Student: The target is an acyl carrier protein from the Terrabacteria group, with this sequence: MEIENTIKKIMVAYLLPGAQADRIGLDDSLRHVHGLDSLGVVELRVQCEDLFGIRISDRDFLSENFASVRTVAALVRRLLHEAA

The starting binder is a nanobody: EVQLVESGGGLVQPGGSLRLSCAASGFTFSEYNMSWVRQAPGKGLEWVATIFPKVDITDYVDSVKGRFTISRDNAKKSLYLQMNSLRAEDTAVYYCAKHDVSPSGETSTYRGQGTLVTVSS

Predicted starting complex, target first:
């Protein structure tokens, strides 16, 4: 859960000013529930790369991987595991 | 040149504990993600745990959550894995790993020689 909670903190800090991280659901649609547009998703990618020390290639930068906090966290874990 | 030297492996009974250590040199230890990975006999590499310096969090594979603790000591340039409540399925060679992402986005992983943990009656 620490990765998921960090993603929520990224969203609050950079994308959703005034929101509370503990009110962001793991399965909430980032686009439809939280209103992230294309620029917001690009910012989320950049912050995840920086804060988790990973690279998210264009191959992995897909709408299905950035649908919810749960799917972004799964992507982060997969990239860490594949780098291992 | 990056060097990682694991130690602390051995033979232990089920339910026992071991503490693995990894001595690191050749890089600014405090700035990089560090992981433990393991390879059970006849199996591929399995990721075990990662510690993230920039966000000060850890993450674990589900099978070890609550039993294993990853930690680091930046002054000693050392990574640790405290393993409690060991099970036969934890038997493996354990490797310390450094993850690197270059400014161009290329990734690399450095691992040491490994330390053998055998959990057996």
């Amino acid at each position: 859960m620490e990765i998921e909670n960090t993603i929520k903190k990224i969203m609050v800090a950079y994308l959703l000013p005034g929101a509370q991280a503990d009110r962001i659901g793991l399965d909430d649609s980032l686009r439809h529930v939280h209103g992230l547009d294309s620029l917001g998703v690009v910012e989320l990618r950049v912050q995840c790369e920086d804060l988790f020390g990973i690279r998210i290639s264009d191959r992995d930068f897909l709408s299905e991987n950035f649908a919810s906090v749960r799917t972004v966290a799964a992507l982060v874990r997969r990239l860490l595991h594949e780098a291992a | 040149e990056v060097q990682l030297v694991e130690s602390g492996g051995g033979l232990v009974q089920p339910g026992g504990s071991l503490r693995l250590s990894c001595a690191a040199s050749g890089f600014t230890f405090s700035e990089y993600n560090m992981s433990w990975v393991r390879q059970a006999p006849g199996k591929g590499l399995e990721w075990v745990a990662t510690i993230f310096p920039k966000v000060d969090i850890t993450d674990y594979v589900d099978s070890v959550k609550g039993r294993f603790t990853i930690s680091r000591d930046n002054a000693k340039k050392s990574l640790y894995l405290q393993m409690n409540s060991l099970r036969a399925e934890d038997t493996a060679v354990y490797y310390c790993a450094k993850h690197d992402v270059s400014p161009s986005g290329e990734t690399s992983t450095y691992r040491g020689q490994g330390t053998l943990v055998t959990v057996s009656s």

Where do they meet?

Tutor: All structures and effects here are computed predictions, with no binding measurements behind them. Numbering runs sequentially along each chain, without an antibody scheme.

The site spans helical patches around target Ile3, Leu51 and Leu80, a loop containing Ile54, and the C-terminus. In the binder's CDR2, Phe52 rests on target Ile3, Phe52 and Leu80, while Val55 meets target Thr6, Leu51 and Phe52. Binder Lys54 and Asp59 form salt bridges with target Asp50 and Arg77, respectively. Asn33 in CDR1 hydrogen-bonds to the backbone of target Phe52, and CDR3 reaches target Ile54, Ala83 and Ala84.

Student: Let's call the best design so far the template and compare each variant with it. What does the binder mutation Gly105Val do in CDR3?

Tutor: The modelled interface improves, and this becomes the template. The glycine grazes target Arg55, whereas the valine has no steady partner. Binder Thr107 gains contact with target Ala83, so the effect may be indirect, through the shape of the loop.

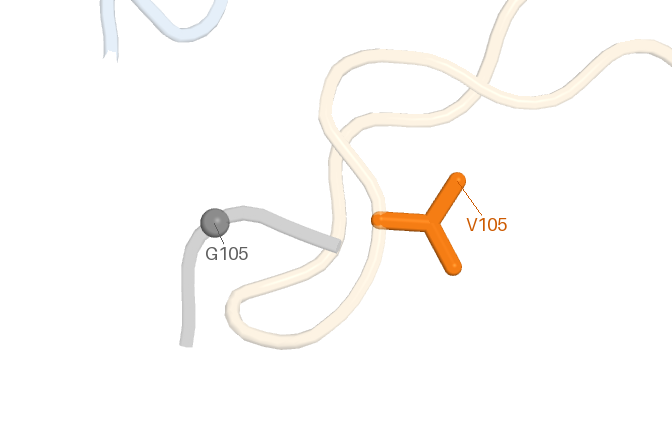
Gly105Val, with the old binder laid onto the new pose, the old residue gray and the new orange; target residues, blue in close-ups, are too distant to draw here. Dashes in these pictures mark polar contacts in a single prediction; the text counts only contacts that most of the models share.

Student: What about Asn33His in CDR1 with Thr107Tyr in CDR3?

Tutor: The modelled interface deteriorates sharply. In the template, Asn33 hydrogen-bonds to the backbone of target Phe52 and Gly53, and Thr107 lies against target Ala83. The variant cannot be placed with confidence. Either ring might crowd the site, but their effects can't be separated.

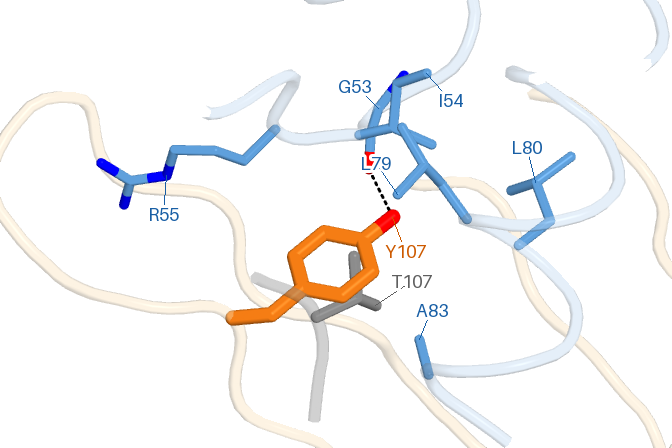
Thr107Tyr, with target Gly53, Ile54, Arg55, Leu79, Leu80 and Ala83.

Student: And Thr107Asn alone?

Tutor: That improves the modelled interface, so Asn107 is carried forward. Where threonine touches target Ala83, asparagine lies against target Arg55 and hydrogen-bonds to its backbone. Binder Thr109 also gains packing against target Ala83. The amide plausibly has the reach and geometry to tie CDR3 to the target's loop.

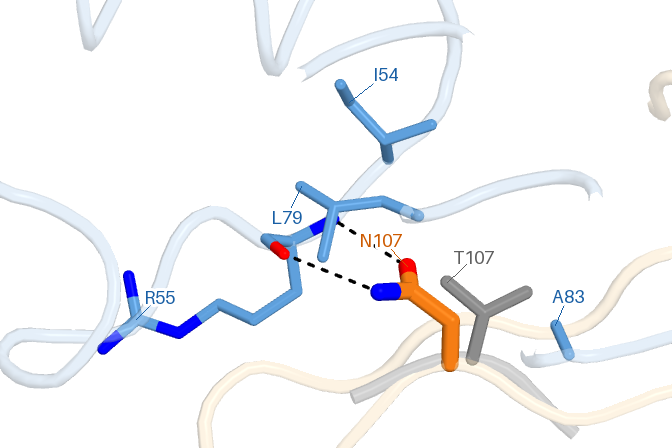
Thr107Asn, with target Ile54, Arg55, Leu79 and Ala83.

Student: How does Asn33Asp fare with Lys54His in CDR2?

Tutor: There is a large deterioration, and the model finds no reliable pose. The pair removes both the amide that bonds to the backbone of target Phe52 and Gly53 and the lysine that pairs with target Asp50. Aspartate's charged side chain cannot donate a hydrogen bond, and histidine is mostly neutral, so either could contribute.

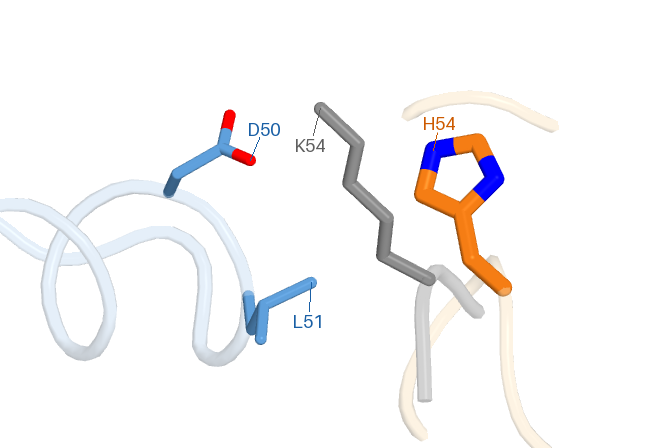
Lys54His, with the variant laid onto the earlier design's pose beside target Asp50 and Leu51.

Student: What happens with Ser108Val and Thr109Phe in CDR3?

Tutor: The modelled interface deteriorates. Position 108 only brushes target Ala83 either way. Phe109 keeps contact with target Ala83 and Ala84 and adds Leu80, but loses threonine's hydrogen bond to the Ala83 backbone. Binder His99 gains contact with target Ile54, while Asn107 loses its packing against target Arg55. The added nonpolar contact may not repay those losses.

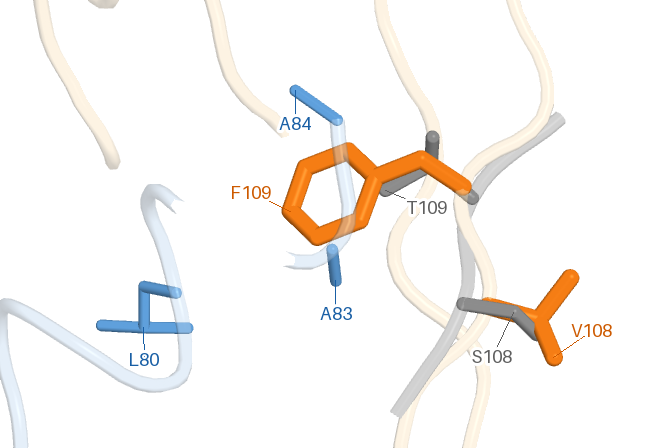
Thr109Phe and Ser108Val, with target Leu80, Ala83 and Ala84.

Student: And Lys54Pro with Val55Ile in CDR2?

Tutor: The modelled interface deteriorates severely, leaving no trustworthy pose. The template's residues cover target Thr6, Asp50, Leu51 and Phe52. Proline cannot supply the salt bridge and restricts the backbone, while isoleucine adds bulk, but neither mutation is isolated here.

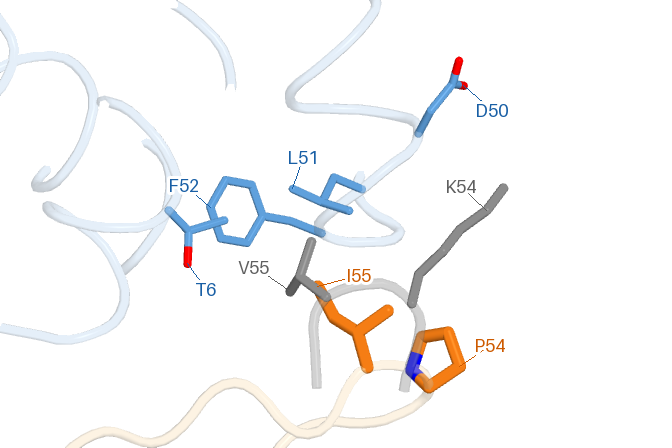
Val55Ile and Lys54Pro, with target Thr6, Asp50, Leu51 and Phe52.

Student: What if Val105Gly puts the glycine back?

Tutor: The modelled interface is essentially unchanged, and the template keeps valine. Glycine again skims target Arg55, while valine has no lasting contact. With Asn107 present, valine's earlier advantage is no longer apparent, which suggests that a mutation's value depends on its neighbours.

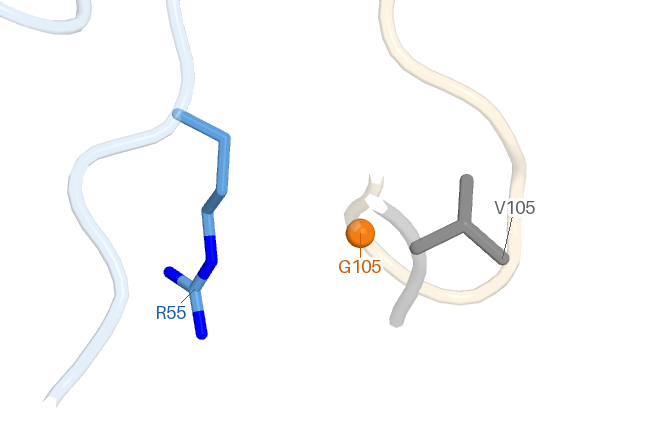
Val105Gly, with target Arg55.

Student: What does Ser102Ile do in that same loop?

Tutor: It makes the modelled interface deteriorate. Neither serine nor isoleucine touches the target consistently, so the contacts don't explain the result.

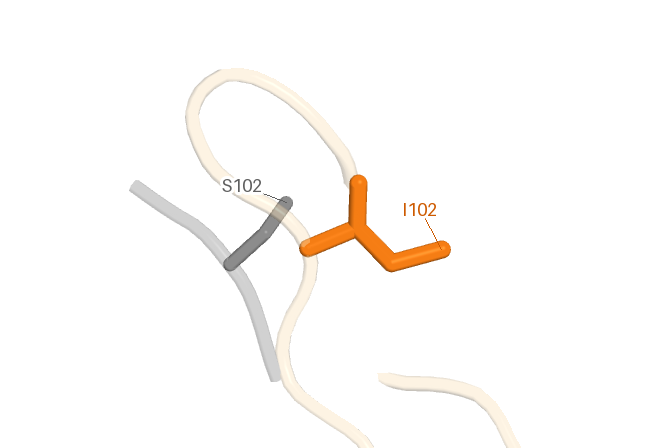
Ser102Ile, with no target residue near enough to draw.

Student: And Ser108Asn?

Tutor: The modelled interface deteriorates here too. Both side chains make only glancing contact with target Ala83. Over in CDR2, Val55 loses contact with target Phe52, which could reflect a shift in how the binder sits, though the link is unclear.

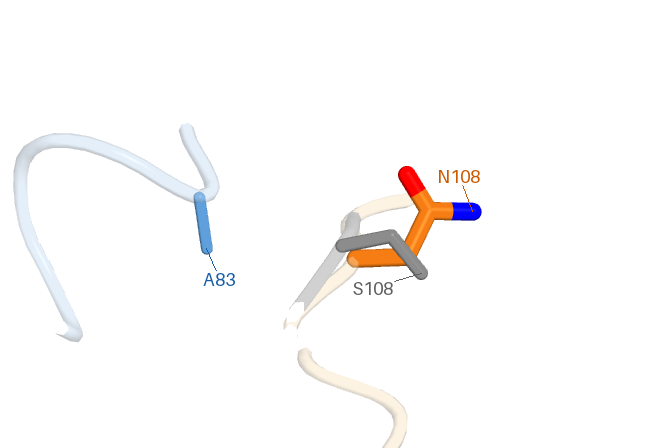
Ser108Asn, with target Ala83.

Student: How about Val101Tyr in CDR3?

Tutor: The result is a deterioration of the modelled interface. Valine sits against target Ile54 and Arg55, and tyrosine keeps those contacts and reaches Gly53 as well. Touching more of the target need not mean fitting it better. Perhaps the compact side chain suits this loop more than a large ring does.

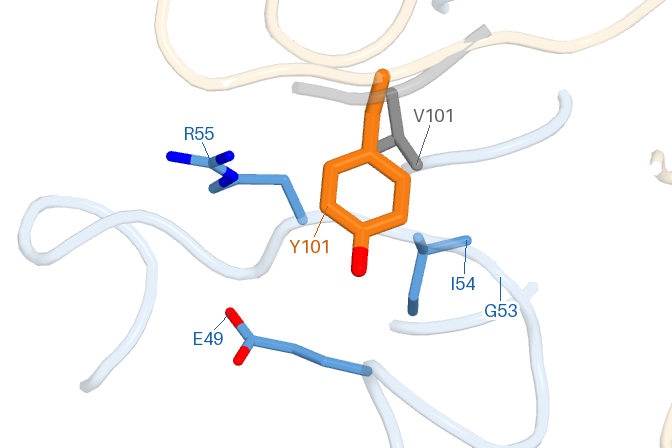
Val101Tyr, with target Glu49, Gly53, Ile54 and Arg55.

Student: What comes of Phe52Pro in the binder's CDR2 together with Thr109His?

Tutor: The modelled interface deteriorates greatly, and no dependable arrangement emerges. The variant gives up the aromatic ring lying across target Ile3, Phe52 and Leu80, along with the threonine bonded to the backbone of target Ala83. Proline is unlikely to cover that hydrophobic patch as well, but histidine may share the blame.

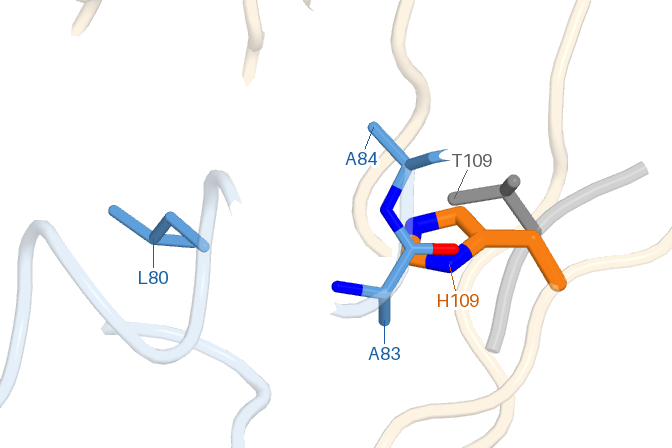
Thr109His, with target Leu80, Ala83 and Ala84.

Student: And Val55Glu by itself?

Tutor: A steep deterioration of the modelled interface follows. Valine nestles against target Thr6, Leu51 and Phe52, whereas glutamate hardly reaches Leu51. Binder Ile57 also loses contact with target Ile3. A carboxylate is costly to take out of water, and this largely nonpolar patch probably offers little in return.

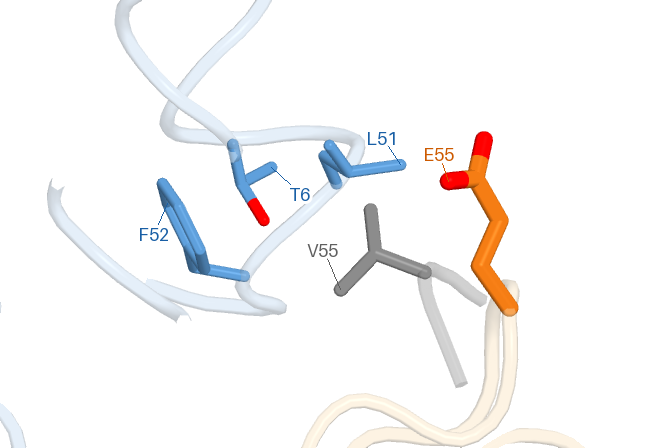
Val55Glu, with target Thr6, Leu51 and Phe52.

Student: What does Asn107Asp do?

Tutor: The modelled interface deteriorates markedly. The hydrogen bond to the backbone of target Arg55 disappears, leaving only a faint touch. Binder Thr109 loses packing against target Ala83, although His99 gains some against target Ala84. Aspartate has nearly asparagine's shape but lacks its NH2 group, so a hydrogen-bond donor seems to matter more here than a charge opposite to arginine's.

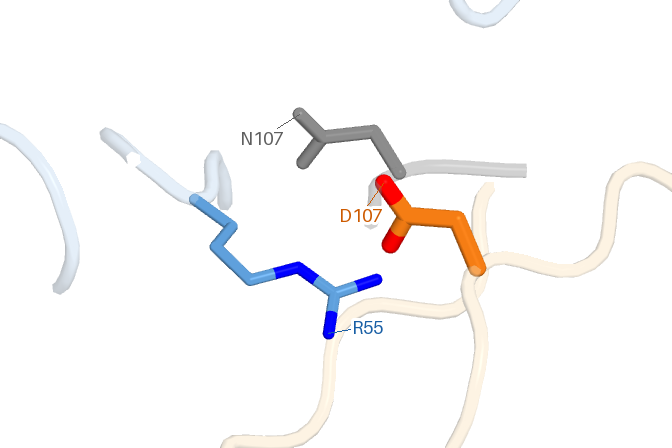
Asn107Asp, with the old binder laid onto the new pose beside target Arg55.

Student: What about Lys54His on its own?

Tutor: It is enough to make the modelled interface deteriorate sharply. Histidine still touches target Leu51 but loses both the packing and the salt bridge with Asp50. That points to lysine's length and positive charge as the useful features.

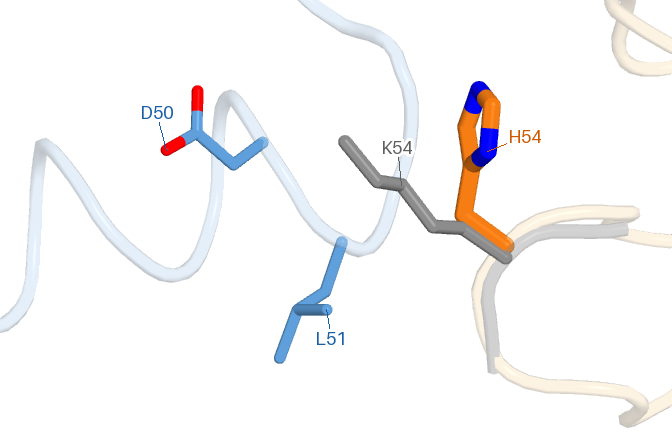
Lys54His, with target Asp50 and Leu51.

Student: And Lys54Thr with Thr58Leu, also in CDR2?

Tutor: Again the modelled interface deteriorates heavily. Thr54 has no stable contact, and neighbouring Val55 comes away from target Thr6, Leu51 and Phe52. Position 58 trades its hydrogen bonding with target Glu2 for a backbone-to-backbone bond with target Met1. Losing polar anchors on both sides of Val55 may loosen the loop, though each mutation's share is unknown.

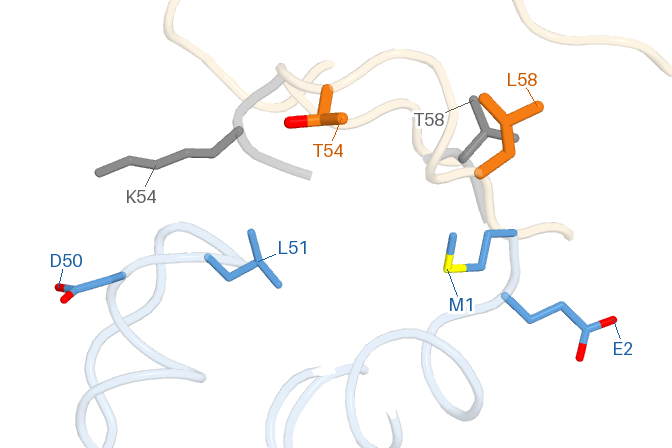
Thr58Leu and Lys54Thr, with target Met1, Glu2, Asp50 and Leu51.

Student: How does Asn33Phe fare with Glu106Gln in CDR3?

Tutor: The deterioration is large, and the binder's modelled position becomes uncertain. Glu106 has no regular target partner, whereas Asn33 bonds to the backbone of target Phe52 and Gly53, which a phenyl ring cannot do. That makes position 33 a suspect, without ruling out the charge change at 106.

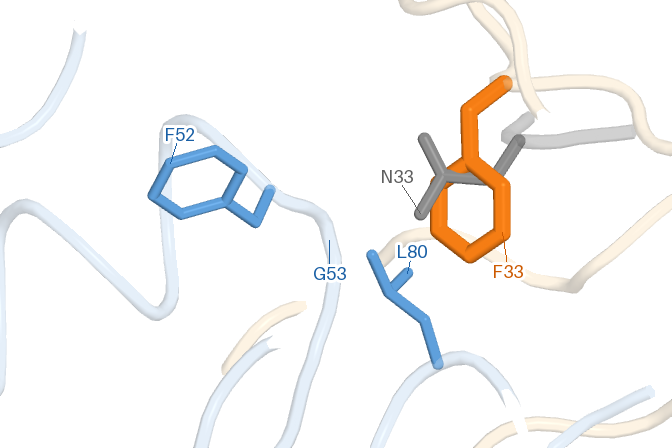
Asn33Phe, with target Phe52, Gly53 and Leu80.

Student: What about Val55Tyr with Ile57His in CDR2?

Tutor: The modelled interface deteriorates severely, with no pose firm enough to read contacts from. In the template, these aliphatic residues fit against target Glu2, Ile3, Thr6, Leu51 and Phe52. More polar rings may fit that surface poorly, singly or together.

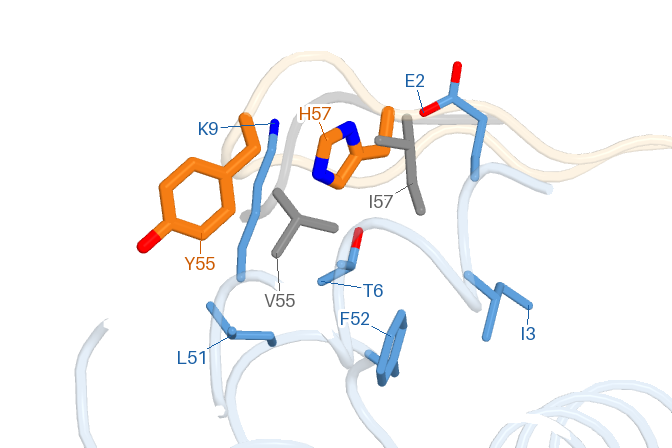
Ile57His and Val55Tyr, with target Glu2, Ile3, Thr6, Lys9, Leu51 and Phe52.

Student: And Pro53Ser in CDR2 combined with Val105Gly?

Tutor: The modelled interface improves, and both mutations enter the template. Position 53 has no steady contact before or after, Gly105 lightly touches target Arg55 where valine had no partner, and binder Val55 loses contact with target Thr6 and Phe52. Those changes don't explain the gain. Since Val105Gly alone makes little difference, serine may help by relaxing the CDR2 backbone, but it is never seen without Gly105.

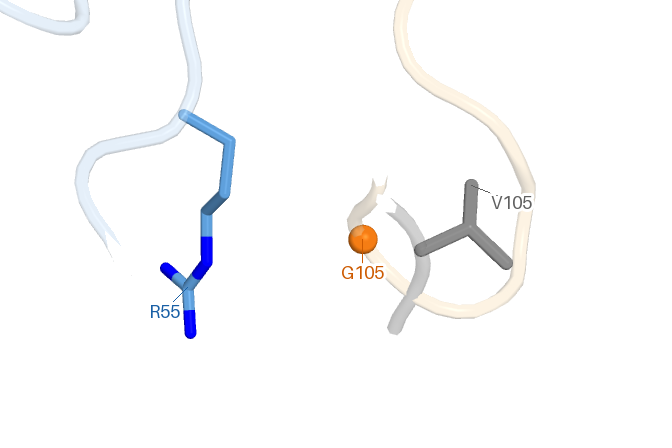
Val105Gly, shown beside target Arg55.

Student: What happens with Asn33Leu and, in CDR2, Asp59Trp?

Tutor: The modelled interface deteriorates drastically, and no convincing pose remains. Leucine's side chain cannot replace the hydrogen bond from Asn33 to the backbone of target Phe52. Asp59 touches target Ile3 and forms a salt bridge with target Arg77, whereas tryptophan is bulky and uncharged. Either change could be responsible.

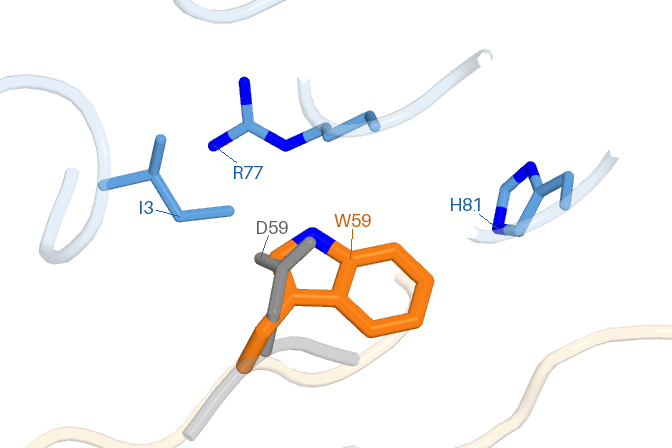
Asp59Trp, with target Ile3, Arg77 and His81.

Student: Which design comes out best overall?

Tutor: The one carrying Pro53Ser and Thr107Asn, with position 105 back at glycine. Its modelled interface is greatly improved over the start and is predicted with confidence. Its sequence is: EVQLVESGGGLVQPGGSLRLSCAASGFTFSEYNMSWVRQAPGKGLEWVATIFSKVDITDYVDSVKGRFTISRDNAKKSLYLQMNSLRAEDTAVYYCAKHDVSPSGENSTYRGQGTLVTVSS

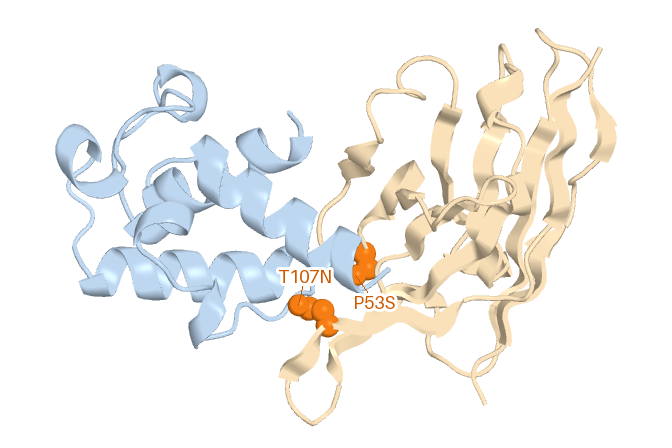
The whole final complex, with the target pale blue, the binder pale orange, and the side chains from Pro53Ser and Thr107Asn as orange spheres.

Student: So what does this target want from a binder?

Tutor: The predictions favor a nonpolar centre with well-placed polar groups around it. Single mutations give the clearest support to a long, positive Lys54 for target Asp50, a nonpolar Val55 for target Leu51, a compact Val101 for target Ile54 and Arg55, and a neutral amide at 107 for the backbone of target Arg55.

The best model also keeps the binder's aromatic Phe52 on target Ile3, Phe52 and Leu80, aliphatic Ile57 on target Glu2 and Ile3, and acidic Asp59 opposite target Arg77. Binder Asn33 and Thr109 hydrogen-bond to the target backbone at Phe52 and Ala83, and Thr58 bonds to target Glu2. These positions are changed only in pairs, so their individual importance is less certain. Framework Trp47, against target His81, is never varied.

Away from the main contacts, the predictions favor Ser53 alongside Gly105, and keeping serine at 102 and 108. They disfavor a negative charge at binder positions 55 or 107, losing the lysine at 54, and putting bulky rings where small side chains already fit.